Side-chain substitutions in a nanobody against a ferredoxin subunit

The nanobody covered a patch of short strands and adjoining loops on the ferredoxin subunit of methanesulfonate monooxygenase, where exposed hydrophobic side chains lay among polar and charged ones. Every structure and every effect on binding described here came from computational prediction, and none was measured.

Target sequence: MNADDPTWSKLCSLAELKEDALHPMEIDGIPVLVVNGRDKRLVIPRSCPHMANSLAEGAFDGHVLTCTKHLWQWSIDEGGEPVGMAEAPLLCYETLESNGELFCRAATELKYEHEDDDA

Starting nanobody sequence: QVQLVETGGGLVQAGGSLRLSCAASGNISSFYTVGWYRQAPGKQRELVAAIIRNDIIVYADSVQGRFTISRDNAKNAVYLQMNSLTPEDTAVYFCNAFSISSRRVGPEDNYWGQGTQVTVSS

Predicted structure:
């Protein structure tokens, strides 16, 4: 893949990303969350797959992301696969890393089919 | 390999208090998440309270302000203090612990106790 492909948009410099941290960002008006894990980096929607809670306020230790509303958890090392009590995986945007930059392909905002009926 | 045993359940009148204890056979300070779930007859098991690594505490909305979760690493135990109990709190309460192996997390790292009955009479 080539960062010169116009479907890639620059999201940030890799040097801006703190280890084991969540970075709320925006790409072309679409809110995203960069999950900068110890061993793997993902770019995901900010919405929790369970409910319309924000994952930007979640707990993250570099390996497991936790939504603190209902304790749904995901392994970032396994690409957002559910662990513990979570019943759905994270949706992930396509990414490319080139020359110290992180690029993302986000033509439309990824959304979960699950709608929040009540908290 | 790891066993969780709940104690402290029983019959209590509405407005009363109970303290549940969960004793672990393994080192509880190494678990990523420890917590309590409950299941009333004919209902799905639901989260009550949990302690996540870095001392983040989560409560279900229905128990917020009435229940307090804590842990004692020296005694290898997790506690649930339940105050202002109502008949709607009647359920089997389960201790749960979630452990992370080095680079791998999966359902087999999830441990459950056998449960303790809490019955709140009106």
């Amino acid at each position: 893949m080539n960062a010169d492909d116009p479907t890639w948009s620059k999201l940030c410099s890799l040097a801006e990303l703190k280890e084991d941290a969540l970075h709320p960002m925006e790409i072309d008006g679409i809110p995203v969350l960069v999950v900068n894990g110890r061993d793997k980096r993902l770019v995901i929607p900010r919405s929790c797959p369970h409910m319309a809670n924000s994952l930007a306020e979640g707990a993250f230790d570099g390996h497991v992301l936790t939504c603190t509303k209902h304790l749904w958890q995901w392994s970032i090392d396994e690409g957002g696969e559910p662990v513990g009590m979570a019943e759905a995986p994270l949706l992930c945007y396509e990414t490319l890393e080139s020359n110290g930059e992180l690029f993302c392909r986000a033509a439309t905002e990824l959304k979960y089919e699950h709608e929040d009926d009540d908290a | 390999q790891v066993q969780l045993v709940e104690t402290g359940g029983g019959l209590v009148q509405a407005g009363g208090s109970l303290r549940l204890s969960c004793a672990a056979s393994g080192n509880i300070s190494s678990f990523y998440t420890v917590g309590w779930y409950r299941q009333a007859p004919g209902k799905q098991r639901e989260l009550v309270a949990a302690i996540i690594r870095n001392d983040i505490i989560v409560y279900a909305d229905s128990v917020q302000g009435r229940f307090t979760i804590s842990r004692d690493n020296a005694k290898n135990a997790v506690y649930l203090q339940m105050n202002s109990l109502t008949p709607e709190d009647t359920a089997v309460y389960f201790c749960n612990a979630f452990s992370i192996s080095s680079r791998r997390v999966g359902p087999e790292d999830n441990y459950w106790g056998q449960g303790t009955q809490v019955t709140v009479s009106s």

Residues were numbered sequentially along each chain, without an antibody numbering scheme. At the start, the nanobody's CDR1 loop met target Val64 and Gln73, CDR2 covered target Ala59, Thr66, Thr68 and Leu71, and CDR3 lay against target Gln73, Val83 and Gly84. Framework residues also reached target Lys69, His70, Leu71 and Met85. Each mutant was compared with the baseline, meaning the best design so far, and all substitutions were in the nanobody.

The first mutant, Ala50Trp, enlarged a CDR2 residue that rested against target Leu71. Predicted binding was greatly reduced. The complex could not be modelled with confidence, but a space that suited a methyl group probably had no room for an indole ring.

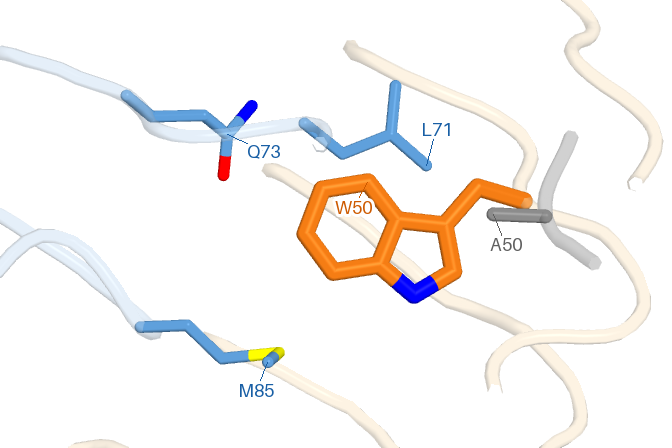
Ala50Trp, with the old side chain in gray, the new one in orange, and target Leu71, Gln73 and Met85 in blue. Dashes in these pictures mark polar contacts in a single prediction; the description keeps to bonds found in a majority of the models.

Ile52Ala/Arg53Ser/Phe98Asp altered two loops. In CDR2, Ile52 touched target Thr66 and Arg53 grazed target Asp61, while Phe98 in CDR3 covered target Gln73, Val83 and Gly84. The combination sharply reduced predicted binding and left no reliable binding geometry. Losing hydrophobic bulk was a plausible cause, though no single substitution could be blamed.

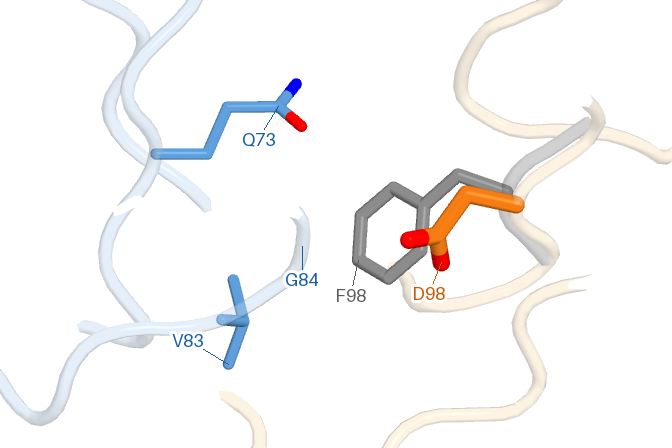
Phe98Asp, overlaid on the earlier pose, with target Gln73, Val83 and Gly84.

Phe98Arg alone exchanged the same ring over target Gln73, Val83 and Gly84 for a long, positively charged side chain. Predicted binding was reduced, and the nanobody's placement became uncertain. With these neighbors, arginine apparently did not make up for the lost aromatic packing.

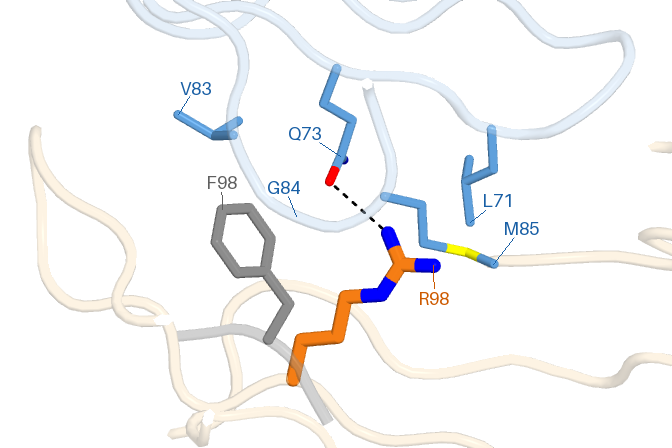
Phe98Arg with target Leu71, Gln73, Val83, Gly84 and Met85.

Ile52Gly removed the CDR2 side chain that leaned on target Thr66. A large reduction in predicted binding followed, with no dependable model of the contacts. Glycine offers no side chain to pack and loosens the backbone, and either effect may have mattered.

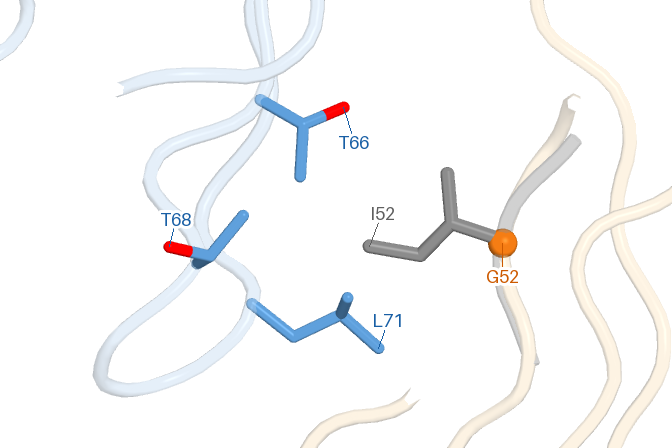
Ile52Gly, overlaid on the earlier pose, with target Thr66, Thr68 and Leu71.

In CDR1, Tyr32Arg replaced a ring that lay against target Val64. This mutant showed reduced predicted binding and no well-defined docking. A flexible, charged chain was probably a poorer partner for valine than a flat ring.

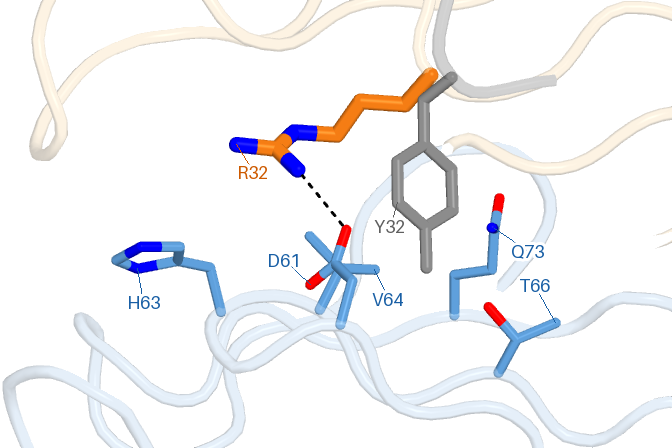
Tyr32Arg with target Asp61, His63, Val64, Thr66 and Gln73.

Tyr32His/Phe98Arg/Glu108Asn changed the ring on target Val64, the ring over target Gln73, Val83 and Gly84, and a CDR3 glutamate with no consistent target contact. Predicted binding was greatly improved, and this mutant became the baseline. His32 kept the packing on target Val64 and added a hydrogen bond to target Asp61. Arg98 lay along target Leu71 and Met85, hydrogen bonding to the Leu71 backbone and to Gln73. Asn108 met target Val83 and bonded to the backbone of target Gly84.

Elsewhere, nanobody Ser102 gained packing on target His63 and hydrogen bonds to target Ser75 and Asp77, while the nanobody's own Asp61 lost its salt bridge to target Lys69. Since Phe98Arg had been unfavorable alone, its value seemed to depend on one or both accompanying substitutions, perhaps through a different seating of CDR3.

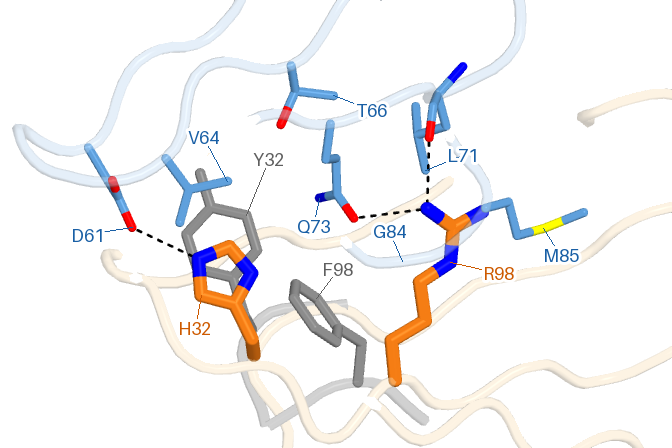
Phe98Arg and Tyr32His with target Asp61, Val64, Leu71, Gln73 and Met85.

Val58Ser/Arg98Glu/Arg104Ser came next. Val58 in CDR2 touched target Thr68 and Leu71, Arg98 engaged target Leu71, Gln73 and Met85, and Arg104 in CDR3 held target Glu78 through packing, a salt bridge and a backbone hydrogen bond. Predicted binding was strongly reduced. Ser58 bonded to the backbone of target Thr68 but left Leu71, Glu98 and Ser104 only brushed the target, and His32 and Asn108 lost their earlier hydrogen bonds. Glutamate cannot donate hydrogen bonds as arginine does, which may have contributed.

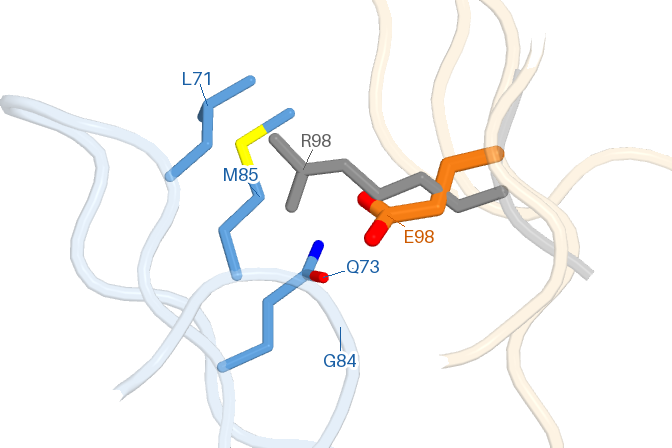
Arg98Glu with target Leu71, Gln73, Gly84 and Met85.

Asn110Ile changed a CDR3 residue that only skimmed target Met85. It improved predicted binding and was carried into the baseline. Ile110 settled against target Gly84 and Met85, probably because a branched hydrocarbon suited the nonpolar methionine better than an amide did.

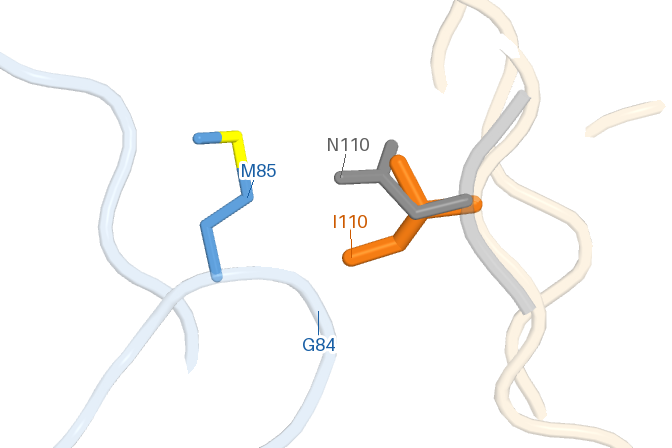
Asn110Ile with target Gly84 and Met85.

His32Tyr/Asn54Gly/Asn108Glu restored two starting residues and trimmed a CDR2 asparagine that grazed target Asp61. His32 had contacted target Asp61 and Val64, and Asn108 target Val83 and Gly84. The result was much reduced predicted binding, without a trustworthy pose. This fitted the idea that Arg98 needed His32, Asn108 or both, although the glycine might also have played a part.

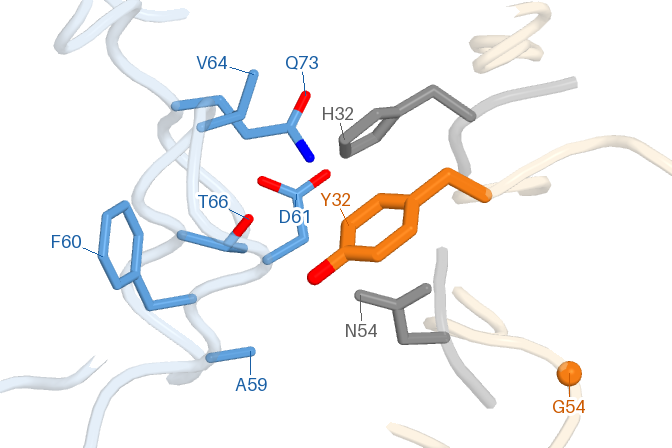
His32Tyr and Asn54Gly with target Ala59, Phe60, Asp61, Val64, Thr66 and Gln73.

His32Arg/Ile100Leu/Ile110Tyr replaced the histidine at target Asp61 and Val64, a CDR3 isoleucine loosely touching target Val64, Gln73, Val83 and Gly84, and the isoleucine on target Gly84 and Met85. Predicted binding was reduced by a wide margin, and the new contacts could not be established. Arginine at position 32 had already been unfavorable alone, which made it a suspect, but the other substitutions were not tested separately.

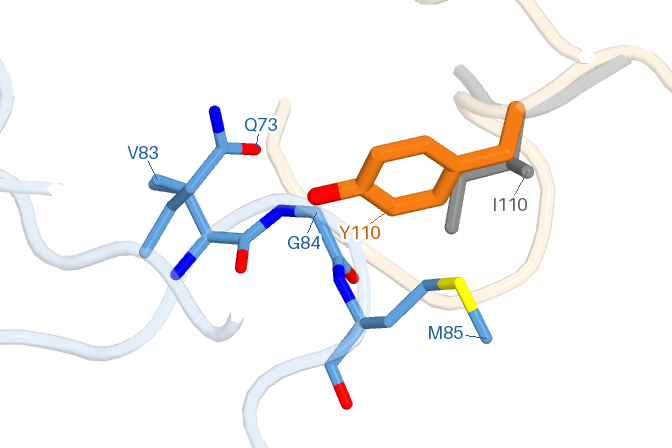
Ile110Tyr, overlaid on the earlier pose, with target Gln73, Val83, Gly84 and Met85.

Val58Ile added one carbon to the CDR2 side chain on target Thr68 and Leu71. Predicted binding was essentially unchanged, so the baseline kept valine. Isoleucine touched the same residues, suggesting that the extra carbon fitted but found nothing more to grip.

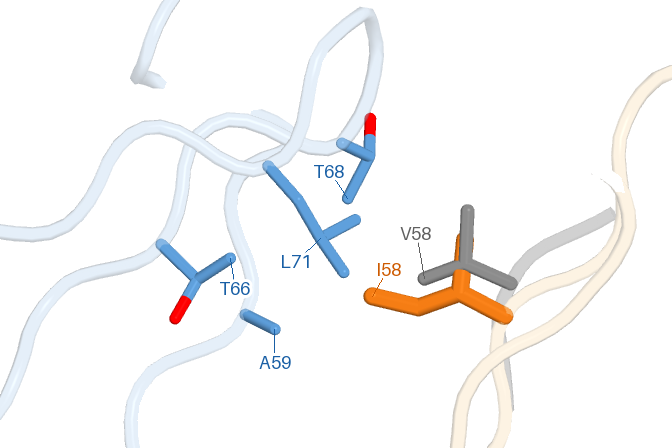
Val58Ile with target Ala59, Thr66, Thr68 and Leu71.

Ile110Glu put a carboxylate where isoleucine had covered target Gly84 and Met85. This greatly reduced predicted binding. Glu110 retained only the Met85 contact, and a new salt bridge between nanobody Arg53 and target Asp61 did not compensate. Drawing a charge out of water to lie beside methionine was probably costly.

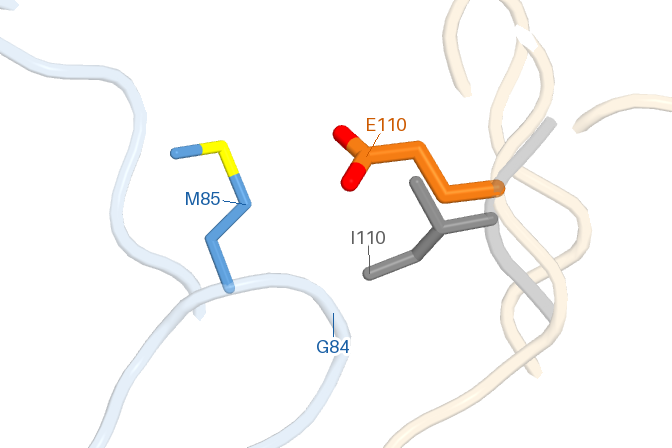
Ile110Glu with target Gly84 and Met85.

Ile52Asn gave the CDR2 residue on target Thr66 a polar side chain of similar size. Predicted binding was heavily reduced, and no convincing complex emerged. Together with the glycine mutant, this suggested that the position needed nonpolar bulk.

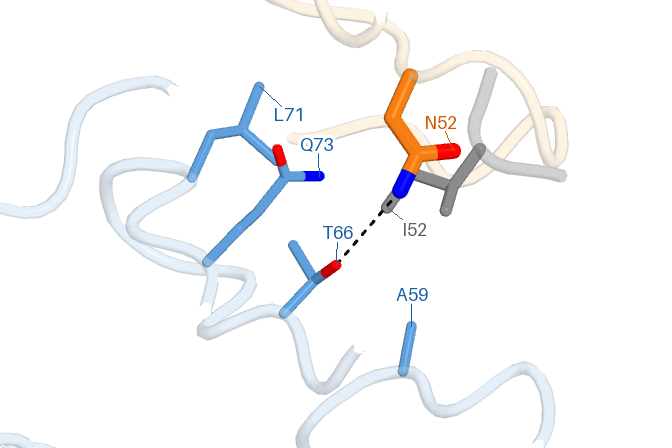
Ile52Asn with target Ala59, Thr66, Leu71 and Gln73.

Val58Ile/Arg98Lys/Ser101Met altered the valine on target Thr68 and Leu71, the arginine bonded to target Leu71 and Gln73, and a CDR3 serine that grazed target Val83. There was a large reduction in predicted binding. Ile58 touched only target Thr68, Lys98 only target Met85, and Met101 had no stable partner. Nanobody Arg104 and Asn108 also lost hydrogen bonds. Val58Ile had been neutral alone, so suspicion fell on the other two substitutions. Lysine kept the charge but lacked arginine's broad, hydrogen-donating guanidinium group.

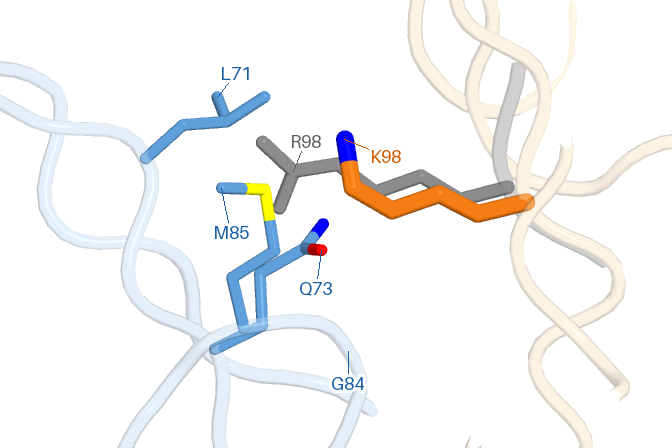
Arg98Lys with target Leu71, Gln73, Gly84 and Met85.

Arg98Ser/Ser102Ile/Asn108Gln lay entirely in CDR3. Arg98 had engaged target Leu71, Gln73 and Met85, Ser102 target His63, Ser75 and Asp77, and Asn108 target Val83 and Gly84. Predicted binding was severely reduced. Ser98 made no lasting contact, Ile102 kept target His63 and Ser75 but lost Asp77, and Gln108 kept target Val83 without bonding to Gly84. The combined loss of side-chain hydrogen bonds was a likely cause.

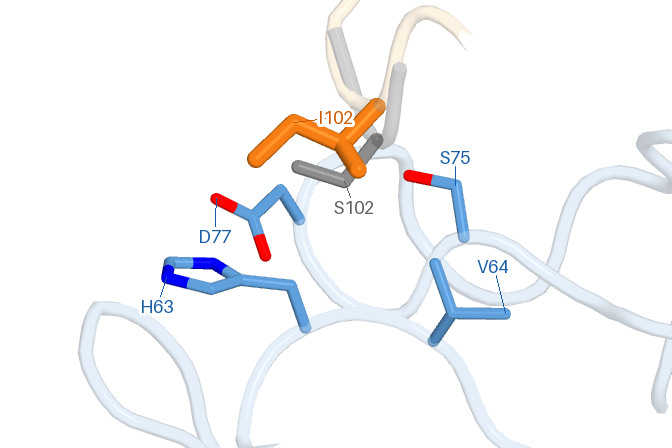
Ser102Ile with target His63, Val64, Ser75 and Asp77.

Arg98Tyr placed a ring at the position that spanned target Leu71, Gln73 and Met85. The mutant had far lower predicted binding. Tyr98 bonded to target Gln73 and lay on Gly84 and Met85, but it did not engage Leu71, and nanobody Asn108 slipped off target Val83. Arginine's reach to the target Leu71 backbone thus appeared important in this baseline.

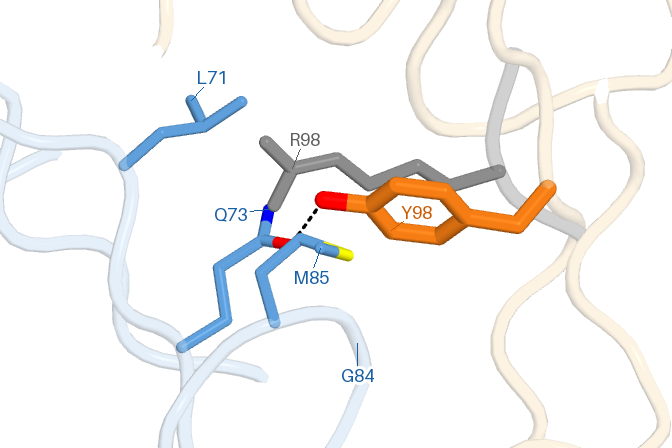
Arg98Tyr with target Leu71, Gln73, Gly84 and Met85.

The best design overall carried Tyr32His/Phe98Arg/Glu108Asn/Asn110Ile. Its interface was modelled with confidence, and its predicted binding was greatly improved over the start.

Final nanobody sequence: QVQLVETGGGLVQAGGSLRLSCAASGNISSFHTVGWYRQAPGKQRELVAAIIRNDIIVYADSVQGRFTISRDNAKNAVYLQMNSLTPEDTAVYFCNARSISSRRVGPNDIYWGQGTQVTVSS

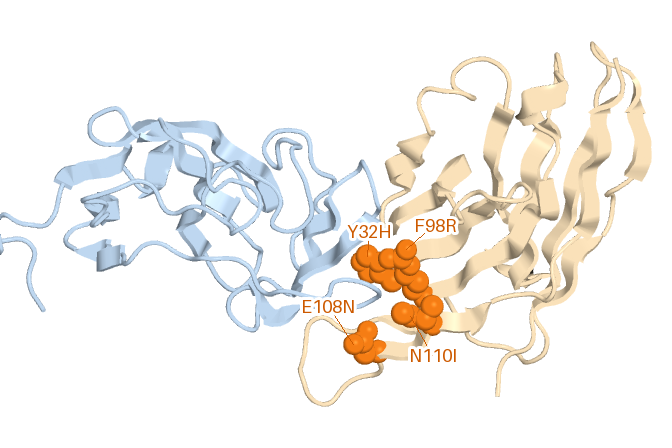
The final complex, with the target in pale blue, the nanobody in pale orange, and the side chains that differ from the start as orange spheres.

The predictions favored a binder that combined hydrophobic packing with well-placed hydrogen bonds. His32, Arg98 and Asn108 were favored as a set, bonding to target Asp61, Gln73 and the backbone at Leu71 and Gly84. Around them, the preferred nanobody residues were nonpolar: a small Ala50 on target Leu71, Ile52 on target Thr66, valine or isoleucine at position 58, and Ile110 beside framework Trp112 on target Met85. Nanobody Ser102, Arg103 and Arg104 met an acidic edge formed by target Asp39, Asp77 and Glu78, though none was tested alone. The predictions argued against a large ring at position 50, glycine or asparagine at 52, arginine at 32, a negative charge at 110, and replacing Arg98 once His32 and Asn108 were in place.